The target is a PadR family transcriptional regulator from Alphaproteobacteria.

Target sequence: MKNKSHDDGHDHGHDGKHHRHHRAREGKRPFDYGELRLLLLTMIAGNPSHGYDLMKAIEERMGGSYSPSPGVIYPTLAWLEDMGYATIDIDQPGRKRYRITSEGEAFLIANKASADELVARVSTARGDGVAPVPASIIRAMENVKLALRLRLRGPLEDQSAETIASALDAAAKTIERS

Starting binder: EEESESERERLIRELTEALEKLAEKHGKRGRALLRLFQQVARSEDEEEFRKLYEILKRIHARLASQ

Backbone model:
């Protein structure tokens, strides 16, 4: 009696069956292109960055659950530059570093609620070994950073500087006591 | 109606007109700035409006001088 039926099947498509029933997962991205514009610009505002580093930072902050492709990131960065929201520095030959402009800062302020929500969405997937920071705290910190950046672009008298410093000191004290 | 234009409505009209002229000269960047101000003009938060108005006015002055 010869056993020639059942090869060691090389077709293991059974693993794919569960994914065929999750249409919402396949058709949904964490960010639409408008949201990605805001996210990237927010990240650049925090730190001038190269496109590759932004791509990796998103992947890392989301714990690998989303890995944006170069075909998504680089056109989005080009759009930001074309609109005048970001400008390019060259800190090394052949490498573009994106920096936010005054126009870009105005854009973030006008879309603050959406930008804050995107930052929160990303930070729930932090992988830096620190317990996740609540989204509301991250949002508040980004708001403070933006407020300072805008205020410090103009003249700052000593009295105003002292007022700002006192507010920040009070916030630190409140944080320590909670 | 027109006889009762508020200060805010006047600032919106004047900067919109300025940004429309800028858009004729500066293509995509000018049109982007105009669209952004149109969004700002719809803000119900007066403090937000005044802050963004001043920023956009300064940006306009810079670009118009180029």
């Amino acid at each position: 009696m010869k056993n020639k039926s059942h090869d060691d099947g090389h077709d293991h498509g059974h693993d794919g069956k569960h994914h065929r029933h999750h249409r919402a997962r396949e058709g949904k991205r964490p960010f639409d292109y408008g949201e990605l514009r805001l996210l990237l610009l927010t990240m650049i505002a925090g730190n001038p960055s190269h496109g590759y580093d932004l791509m990796k930072a998103i992947e890392e902050r989301m714990g690998g659950s989303y890995s944006p492709s170069p075909g998504v990131i680089y056109p989005t960065l080009a759009w930001l530059e074309d609109m005048g929201y970001a400008t390019i520095d060259i800190d090394q030959p052949g490498r573009k570093r994106y920096r936010i402009t005054s126009e870009g800062e105005a854009f973030l302020i006008a879309n603050k609620a959406s930008a804050d929500e995107l930052v929160a969405r990303v930070s729930t997937a932090r992988g830096d070994g620190v317990a996740p920071v609540p989204a509301s705290i991250i949002r508040a910190m980004e708001n403070v950073k933006l407020a300072l950046r805008l205020r410090l672009r103009g003249p700052l008298e000593d009295q105003s500087a002292e007022t700002i410093a006192s507010a920040l000191d009070a916030a630190a004290k409140t944080i320590e006591r909670s | 109606e027109e006889e009762s234009e508020s200060e805010r409505e006047r600032l919106i009209r004047e900067l919109t007109e300025a940004l429309e002229k800028l858009a004729e000269k500066h293509g995509k960047r000018g049109r982007a700035l105009l669209r952004l101000f149109q969004q700002v003009a719809r803000s119900e938060d007066e403090e937000e409006f005044r802050k963004l108005y001043e920023i956009l006015k300064r940006i306009h002055a810079r670009l118009a001088s180029q």

Every structure and effect here is computed rather than measured, and comes from comparing predicted interfaces.

Round 1 puts lysine in place of the binder's Gln39, which is predicted to shift binding unfavorably. The starting design stays as the template, the best design so far. From helix 2, both side chains hydrogen bond to the target's Asn111 and the backbone of Ala110, so the contacts don't explain the drop.

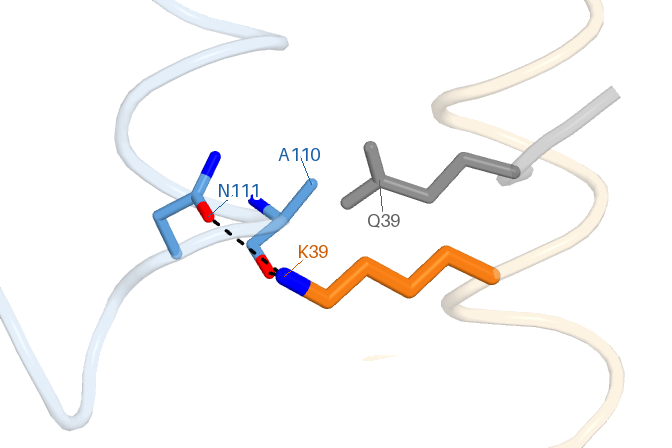
Lysine in place of Gln39 beside the target's Ala110 and Asn111, with the old side chain gray, the new one orange and target residues blue. The close-ups each come from a single predicted structure, whose polar contacts are dashed; the text follows the consensus of the predictions, so the two can differ.

In round 2, phenylalanine in place of Ala32, asparagine in place of Leu33, alanine in place of Val40 and phenylalanine in place of Glu48 are expected to weaken binding greatly. In the template, Ala32 rests against the target's Met83 and Leu33 against its Glu103, while the other two skim the target around Ala110. The variant has no reliable predicted placement, and the blame can't be divided among its mutations.

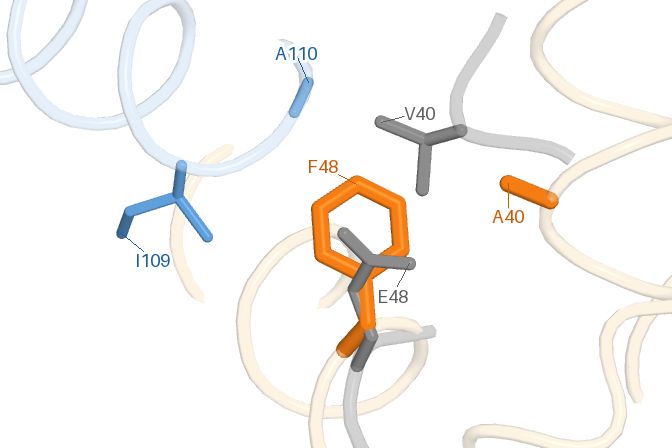
Phenylalanine at 48 and alanine at 40, overlaid on the template's pose near the target's Ile109 and Ala110.

Round 3 tries tryptophan in place of Arg29, asparagine in place of Leu33, threonine in place of Leu36 and glutamate in place of Lys51, a set likely to be very detrimental to binding. No dependable complex emerges. Arg29 can no longer form its salt bridge with the target's Glu103, and threonine offers less nonpolar surface than Leu36 to the target's Ala106 and Phe107. Either could contribute.

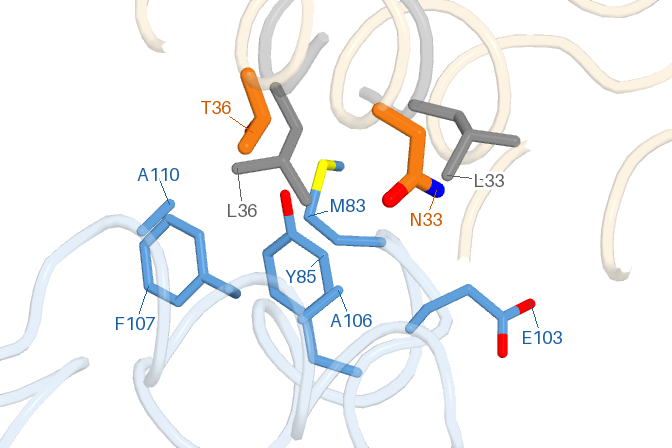
Threonine at 36 and asparagine at 33, overlaid on the template's pose near the target's Glu103, Ala106 and Phe107.

Phenylalanine in place of Leu52, alone in round 4, is a large predicted loss for binding. Leu52 sits on helix 3 against the target's Ala106, Ile109 and Ala110, and with the ring there the binder's position becomes uncertain. Both side chains are hydrophobic, so size or shape is the likelier problem.

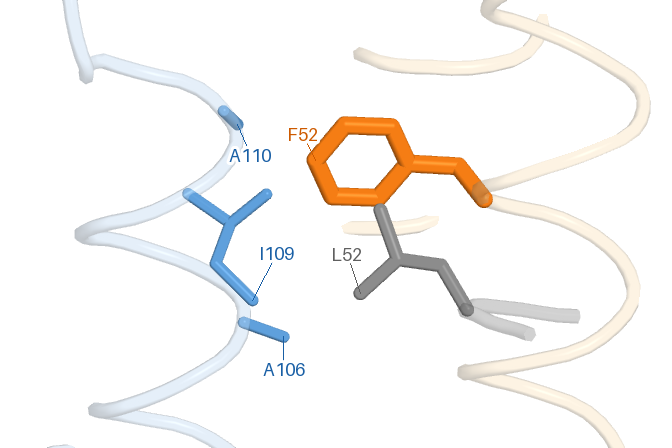
Phenylalanine in place of Leu52, with the target's Ala106, Ile109 and Ala110.

Round 5 brings glutamate in place of Leu36, histidine in place of Val40, arginine in place of Ile55 and valine in place of Arg62. Predicted affinity afterward is sharply reduced, with no credible docking. Plausibly, charges at 36 and 55 suit the nonpolar surface around the target's Ala106 poorly, while valine cannot replace Arg62's salt bridge to the target's Glu103.

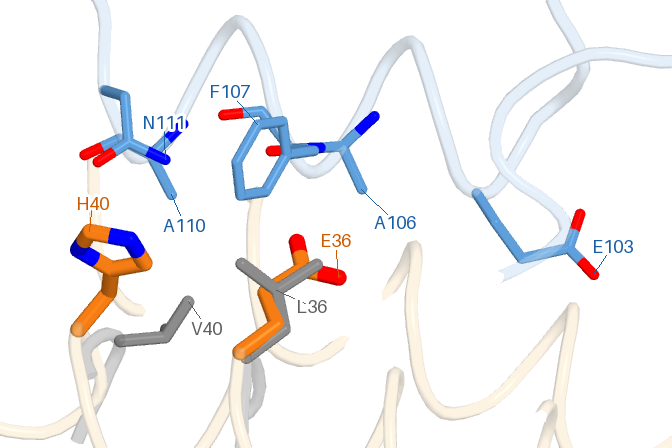
Glutamate at 36 and histidine at 40, overlaid on the template's pose near the target's Ala106, Phe107 and Ala110.

In round 6, leucine in place of Ala18, lysine in place of Gln39, isoleucine in place of Glu48 and glutamine in place of Lys51 shift predicted binding favorably. This variant becomes the template, carrying all four forward.

Glu48 only grazed the target, whereas isoleucine settles against its Ile109 and Lys112. Gln51 keeps the old lysine's contact with Ile109 and also reaches the target's Leu150. Lys39 bonds to Asn111 but not to the Ala110 backbone, and position 18, on helix 1, makes no lasting target contact before or after.

Elsewhere, the binder's Arg29 trades its Glu103 salt bridge for a hydrogen bond to the backbone of the target's Asp82. Val40 closes on the target's Ala110 as Leu52 leaves it, and Ile55 meets the target's Ser102. Better nonpolar coverage around Ile109 may explain the gain, but no single mutation can take credit, and Lys39 was unfavorable by itself.

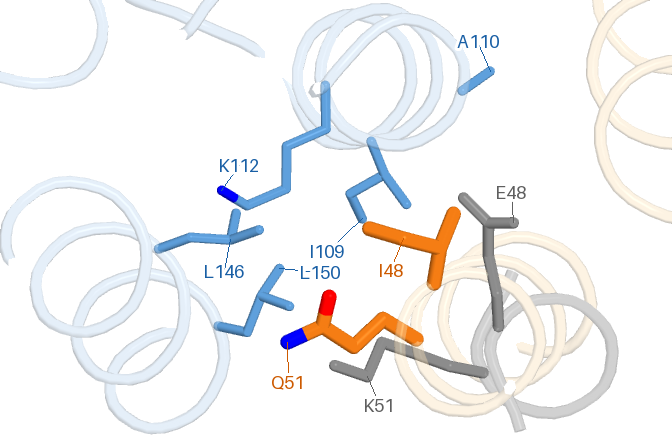
Glutamine in place of Lys51 and isoleucine in place of Glu48, with the target's Ile109, Lys112 and Leu150.

Round 7 gives the new template glutamate in place of Lys28, glutamine in place of Leu33, methionine in place of Lys39 and aspartate in place of Gln51. These are expected to weaken binding severely, and the pose is unresolved. Lys28 pairs with the target's Asp82, which glutamate would probably repel, and aspartate at 51 would bring a charge to the target's hydrophobic Ile109 and Leu150.

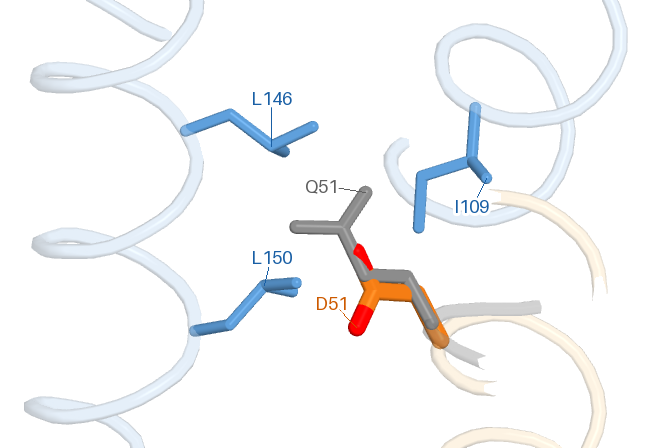
Aspartate at 51, overlaid on the template's pose near the target's Ile109, Leu146 and Leu150.

Serine in place of Lys39, tyrosine in place of Val40, tryptophan in place of Ile48 and asparagine in place of Leu63 are likely to be highly detrimental to binding in round 8. The complex can't be modelled with confidence. Serine may be too short to reach the target's Asn111, and the rings may crowd the contacts that Val40 and Ile48 made with its Ala110, Ile109 and Lys112.

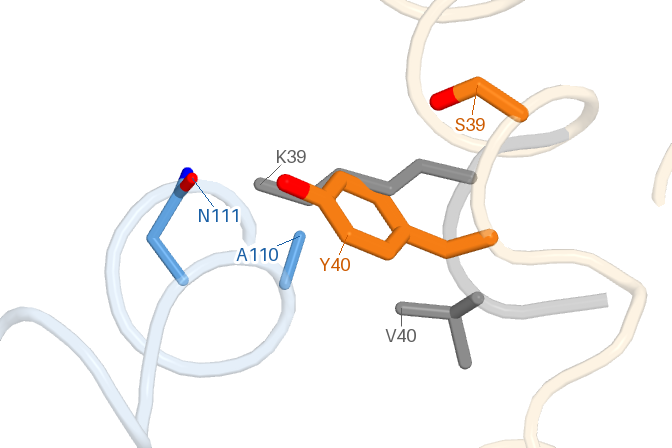
Tyrosine at 40 and serine at 39, overlaid on the template's pose near the target's Ala110 and Asn111.

Round 9, with histidine in place of Arg29, tryptophan in place of Leu36, tryptophan in place of Ile48 and isoleucine in place of Gln51, is a heavy predicted loss for binding. Leu36 already fits against the target's Ala106, Phe107 and Ala110, so tryptophan may be too large. With four mutations and no trustworthy pose, that remains a guess.

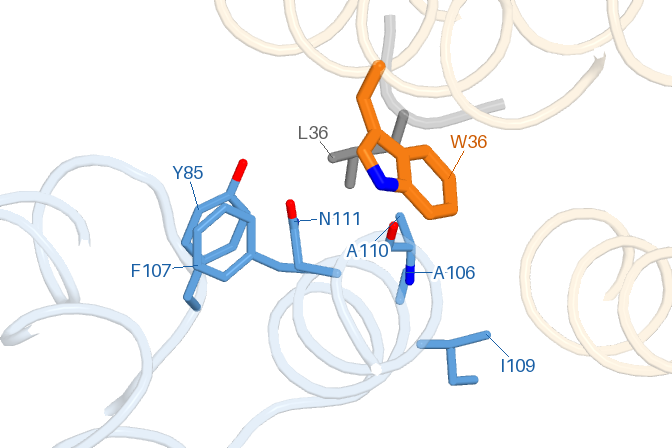
Tryptophan at 36, overlaid on the template's pose near the target's Ala106, Phe107 and Ala110.

Round 10 has tyrosine in place of Lys39, leucine in place of Ile55, asparagine in place of Ile59 and valine in place of Leu63. Computed affinity falls steeply, and the binder finds no clear position. The two isoleucines covered the target's Ser102, Glu103, Glu105 and Ala106, so reshaping one and making the other polar may loosen helix 3.

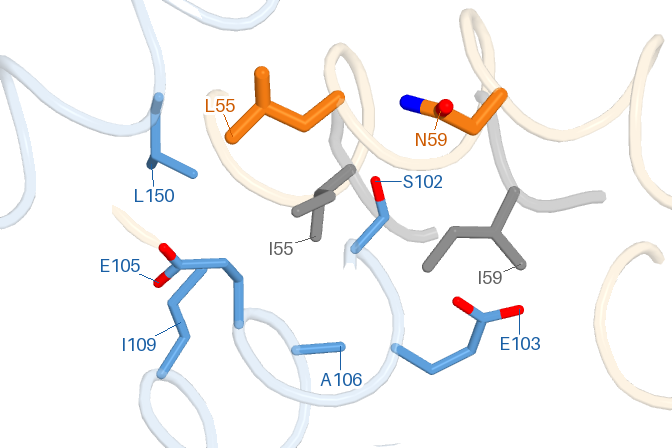
Leucine at 55 and asparagine at 59, overlaid on the template's pose near the target's Ser102, Glu103, Glu105 and Ala106.

In round 11, aspartate in place of Lys28, alanine in place of Ile59, leucine in place of Arg62 and isoleucine in place of Leu63 shift predicted binding very unfavorably. The binder docks differently, without the salt bridges from 28 and 62 to the target's Asp82 and Glu103. Ala59 now touches the target's Ala106 and Ile109, Leu62 its Phe107 and Ala110, and Ile63 its Ala110. These nonpolar contacts apparently don't make up for the original arrangement.

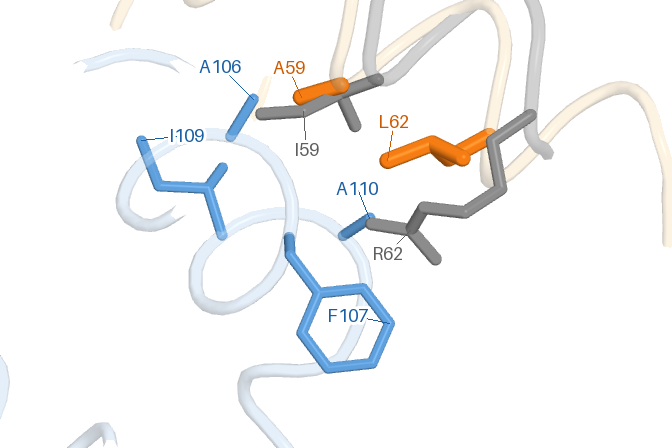
Alanine at 59 and leucine at 62, with the old binder overlaid on the new pose near the target's Ala106, Phe107, Ile109 and Ala110.

Round 12's glutamine in place of Ala32, leucine in place of Ile59, lysine in place of Arg62 and valine in place of Leu63 are expected to weaken binding substantially, leaving the pose in doubt. Three swaps are conservative. Ile59 and Arg62 may need their exact shapes against the target's Ser102 and Glu103, or glutamine may not fit where Ala32 brushed its Met83 and Tyr85.

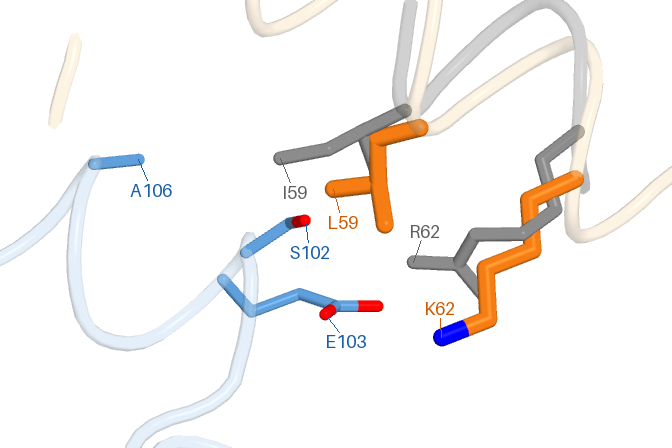
Leucine at 59 and lysine at 62, overlaid on the template's pose near the target's Ser102, Glu103 and Ala106.

Glutamine in place of Lys28, leucine in place of Arg29, glutamine in place of Leu36 and lysine in place of Ile59 make round 13 likely much worse for binding. No convincing complex forms. The set removes both side chains that held the target's Asp82 and turns two hydrophobic contacts polar, so several causes are possible.

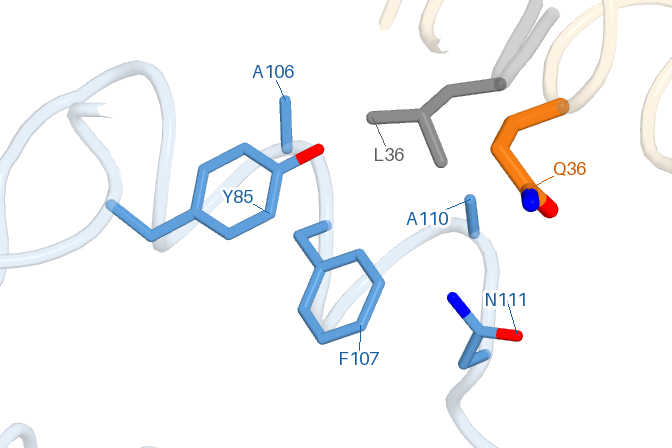
Glutamine at 36, overlaid on the template's pose near the target's Ala106, Phe107 and Ala110.

Round 14's lone mutation, lysine in place of Leu33, is a major predicted loss for binding. Leu33 lies against the target's Glu103, so a positive charge might seem attractive, yet the binder loses its defined placement. Leucine's nonpolar bulk probably matters more here than a possible salt bridge.

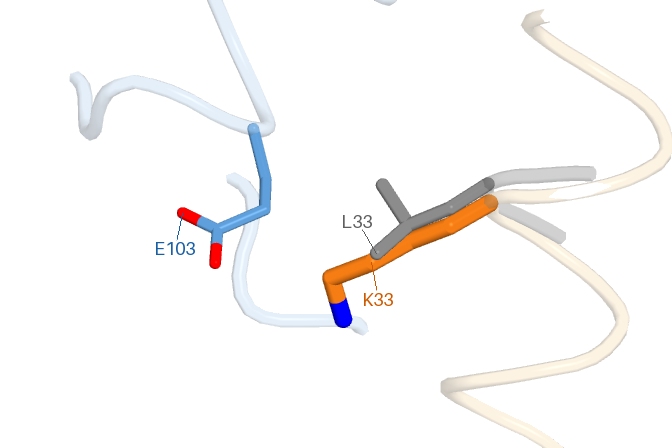
Lysine in place of Leu33, with the target's Glu103.

Round 15 introduces arginine in place of Leu36, threonine in place of Ile48, glutamine in place of Ile55 and isoleucine in place of Arg62. Modelled affinity is greatly reduced, and the docking is unreliable. Three hydrophobic side chains that covered the target from Ser102 to Lys112 become more polar and the partner for its Glu103 disappears, plausibly undermining both binder helices.

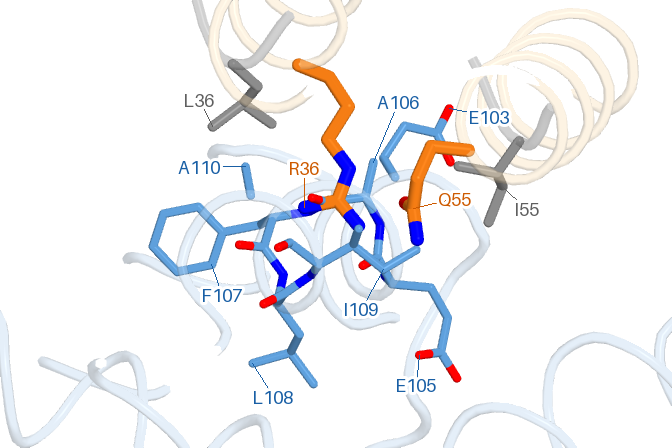
Arginine at 36 and glutamine at 55, overlaid on the template's pose near the target's Glu105, Ala106, Phe107 and Ala110.

In round 16, glutamine in place of Arg29, leucine in place of Ala32, aspartate in place of Leu52 and phenylalanine in place of Leu63 tip predicted binding strongly the unfavorable way. The pose is again uncertain. Burying aspartate where Leu52 met the target's Ala106 and Ile109 could be costly, though the other mutations may contribute.

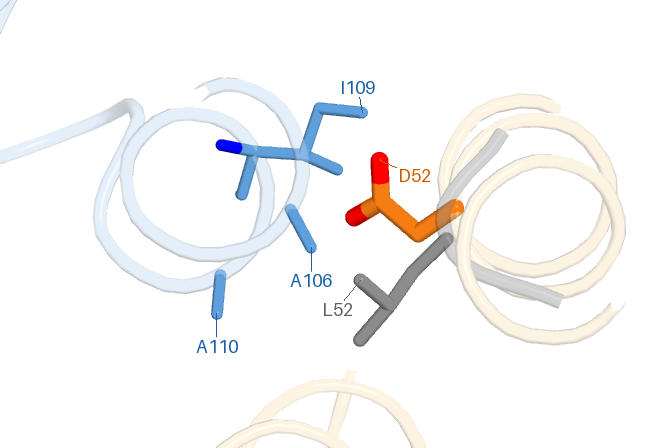
Aspartate at 52, overlaid on the template's pose near the target's Ala106, Ile109 and Ala110.

Glycine in place of Leu52, in round 17, is expected to improve binding, and this variant becomes the template. Leucine pressed against the target's Ala106 and Ile109, while glycine only just reaches Ile109. The binder's Ile48 loses Ile109, but Leu56 gains Ala106, Leu36 gains the target's Tyr85, and Arg62 adds a hydrogen bond to its Ser102. Removing the side chain seems to let the neighbors seat better, which fits phenylalanine's poor showing here.

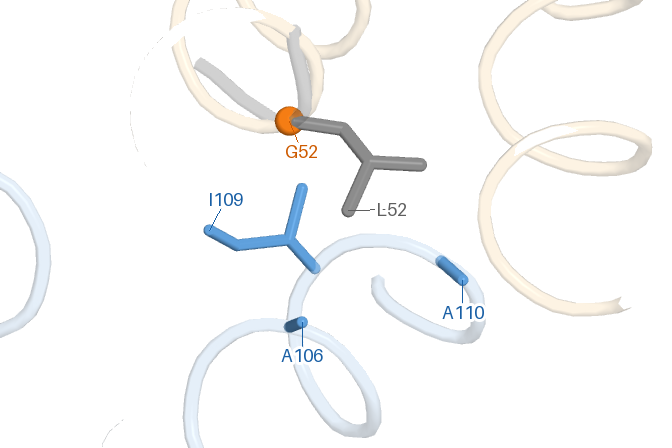
Glycine in place of Leu52, with the target's Ala106, Ile109 and Ala110.

In round 18, tryptophan in place of Lys28 is likely detrimental to binding, so the template stands. The ring keeps lysine's contact with the target's Met83 but gives up the Asp82 salt bridge. The binder's Arg29 also lets go of the target's Met83 and Glu81 backbone, and Leu33 of its Glu103, suggesting that the charge pair steadies this end of helix 2.

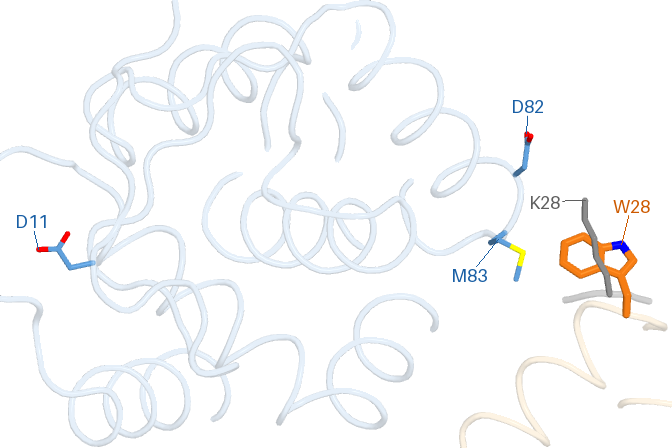
Tryptophan in place of Lys28, with the target's Asp11, Asp82 and Met83.

The best design is round 17's, carrying Leu18, Lys39, Ile48, Gln51 and Gly52. Its interface is confidently modelled, and it is predicted to bind far better than the start.

Final binder: EEESESERERLIRELTELLEKLAEKHGKRGRALLRLFQKVARSEDEEIFRQGYEILKRIHARLASQ

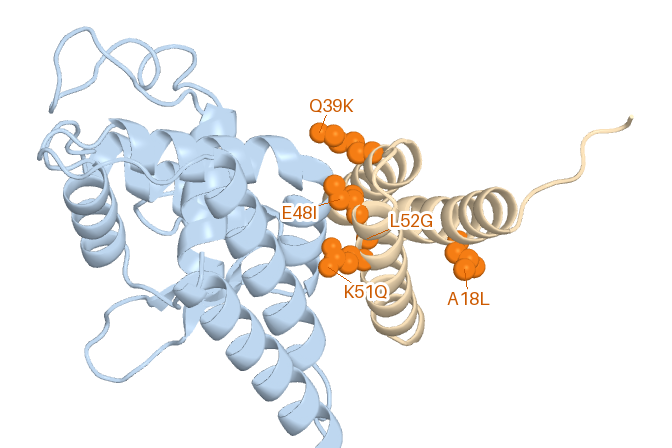
The final complex, with the target pale blue, the binder pale orange and side chains that differ from the start as orange spheres.

For this target, the predictions favor a hydrophobic center of moderately sized side chains. The binder's Leu36 covers the target's Tyr85, Ala106, Phe107 and Ala110, supported by Leu33, Val40, Ile55, Leu56 and Ile59. Position 52 does best with glycine, and at the edge Ile48 meets the target's Lys112 while Gln51 meets its Ile109 and Leu150.

Around that center, they favor long, positive side chains: Lys28 for the target's Asp82, Arg29 for the backbone of its Glu81 and Asp82, and Arg62 for its Ser102 and Glu103. Position 39 supplies a hydrogen bond to the target's Asn111, though lysine has no demonstrated advantage over glutamine. The clearest things to avoid are phenylalanine at 52, lysine at 33 and tryptophan at 28. Charges or large rings elsewhere in the center also look unfavorable, but that evidence comes only from combined mutations.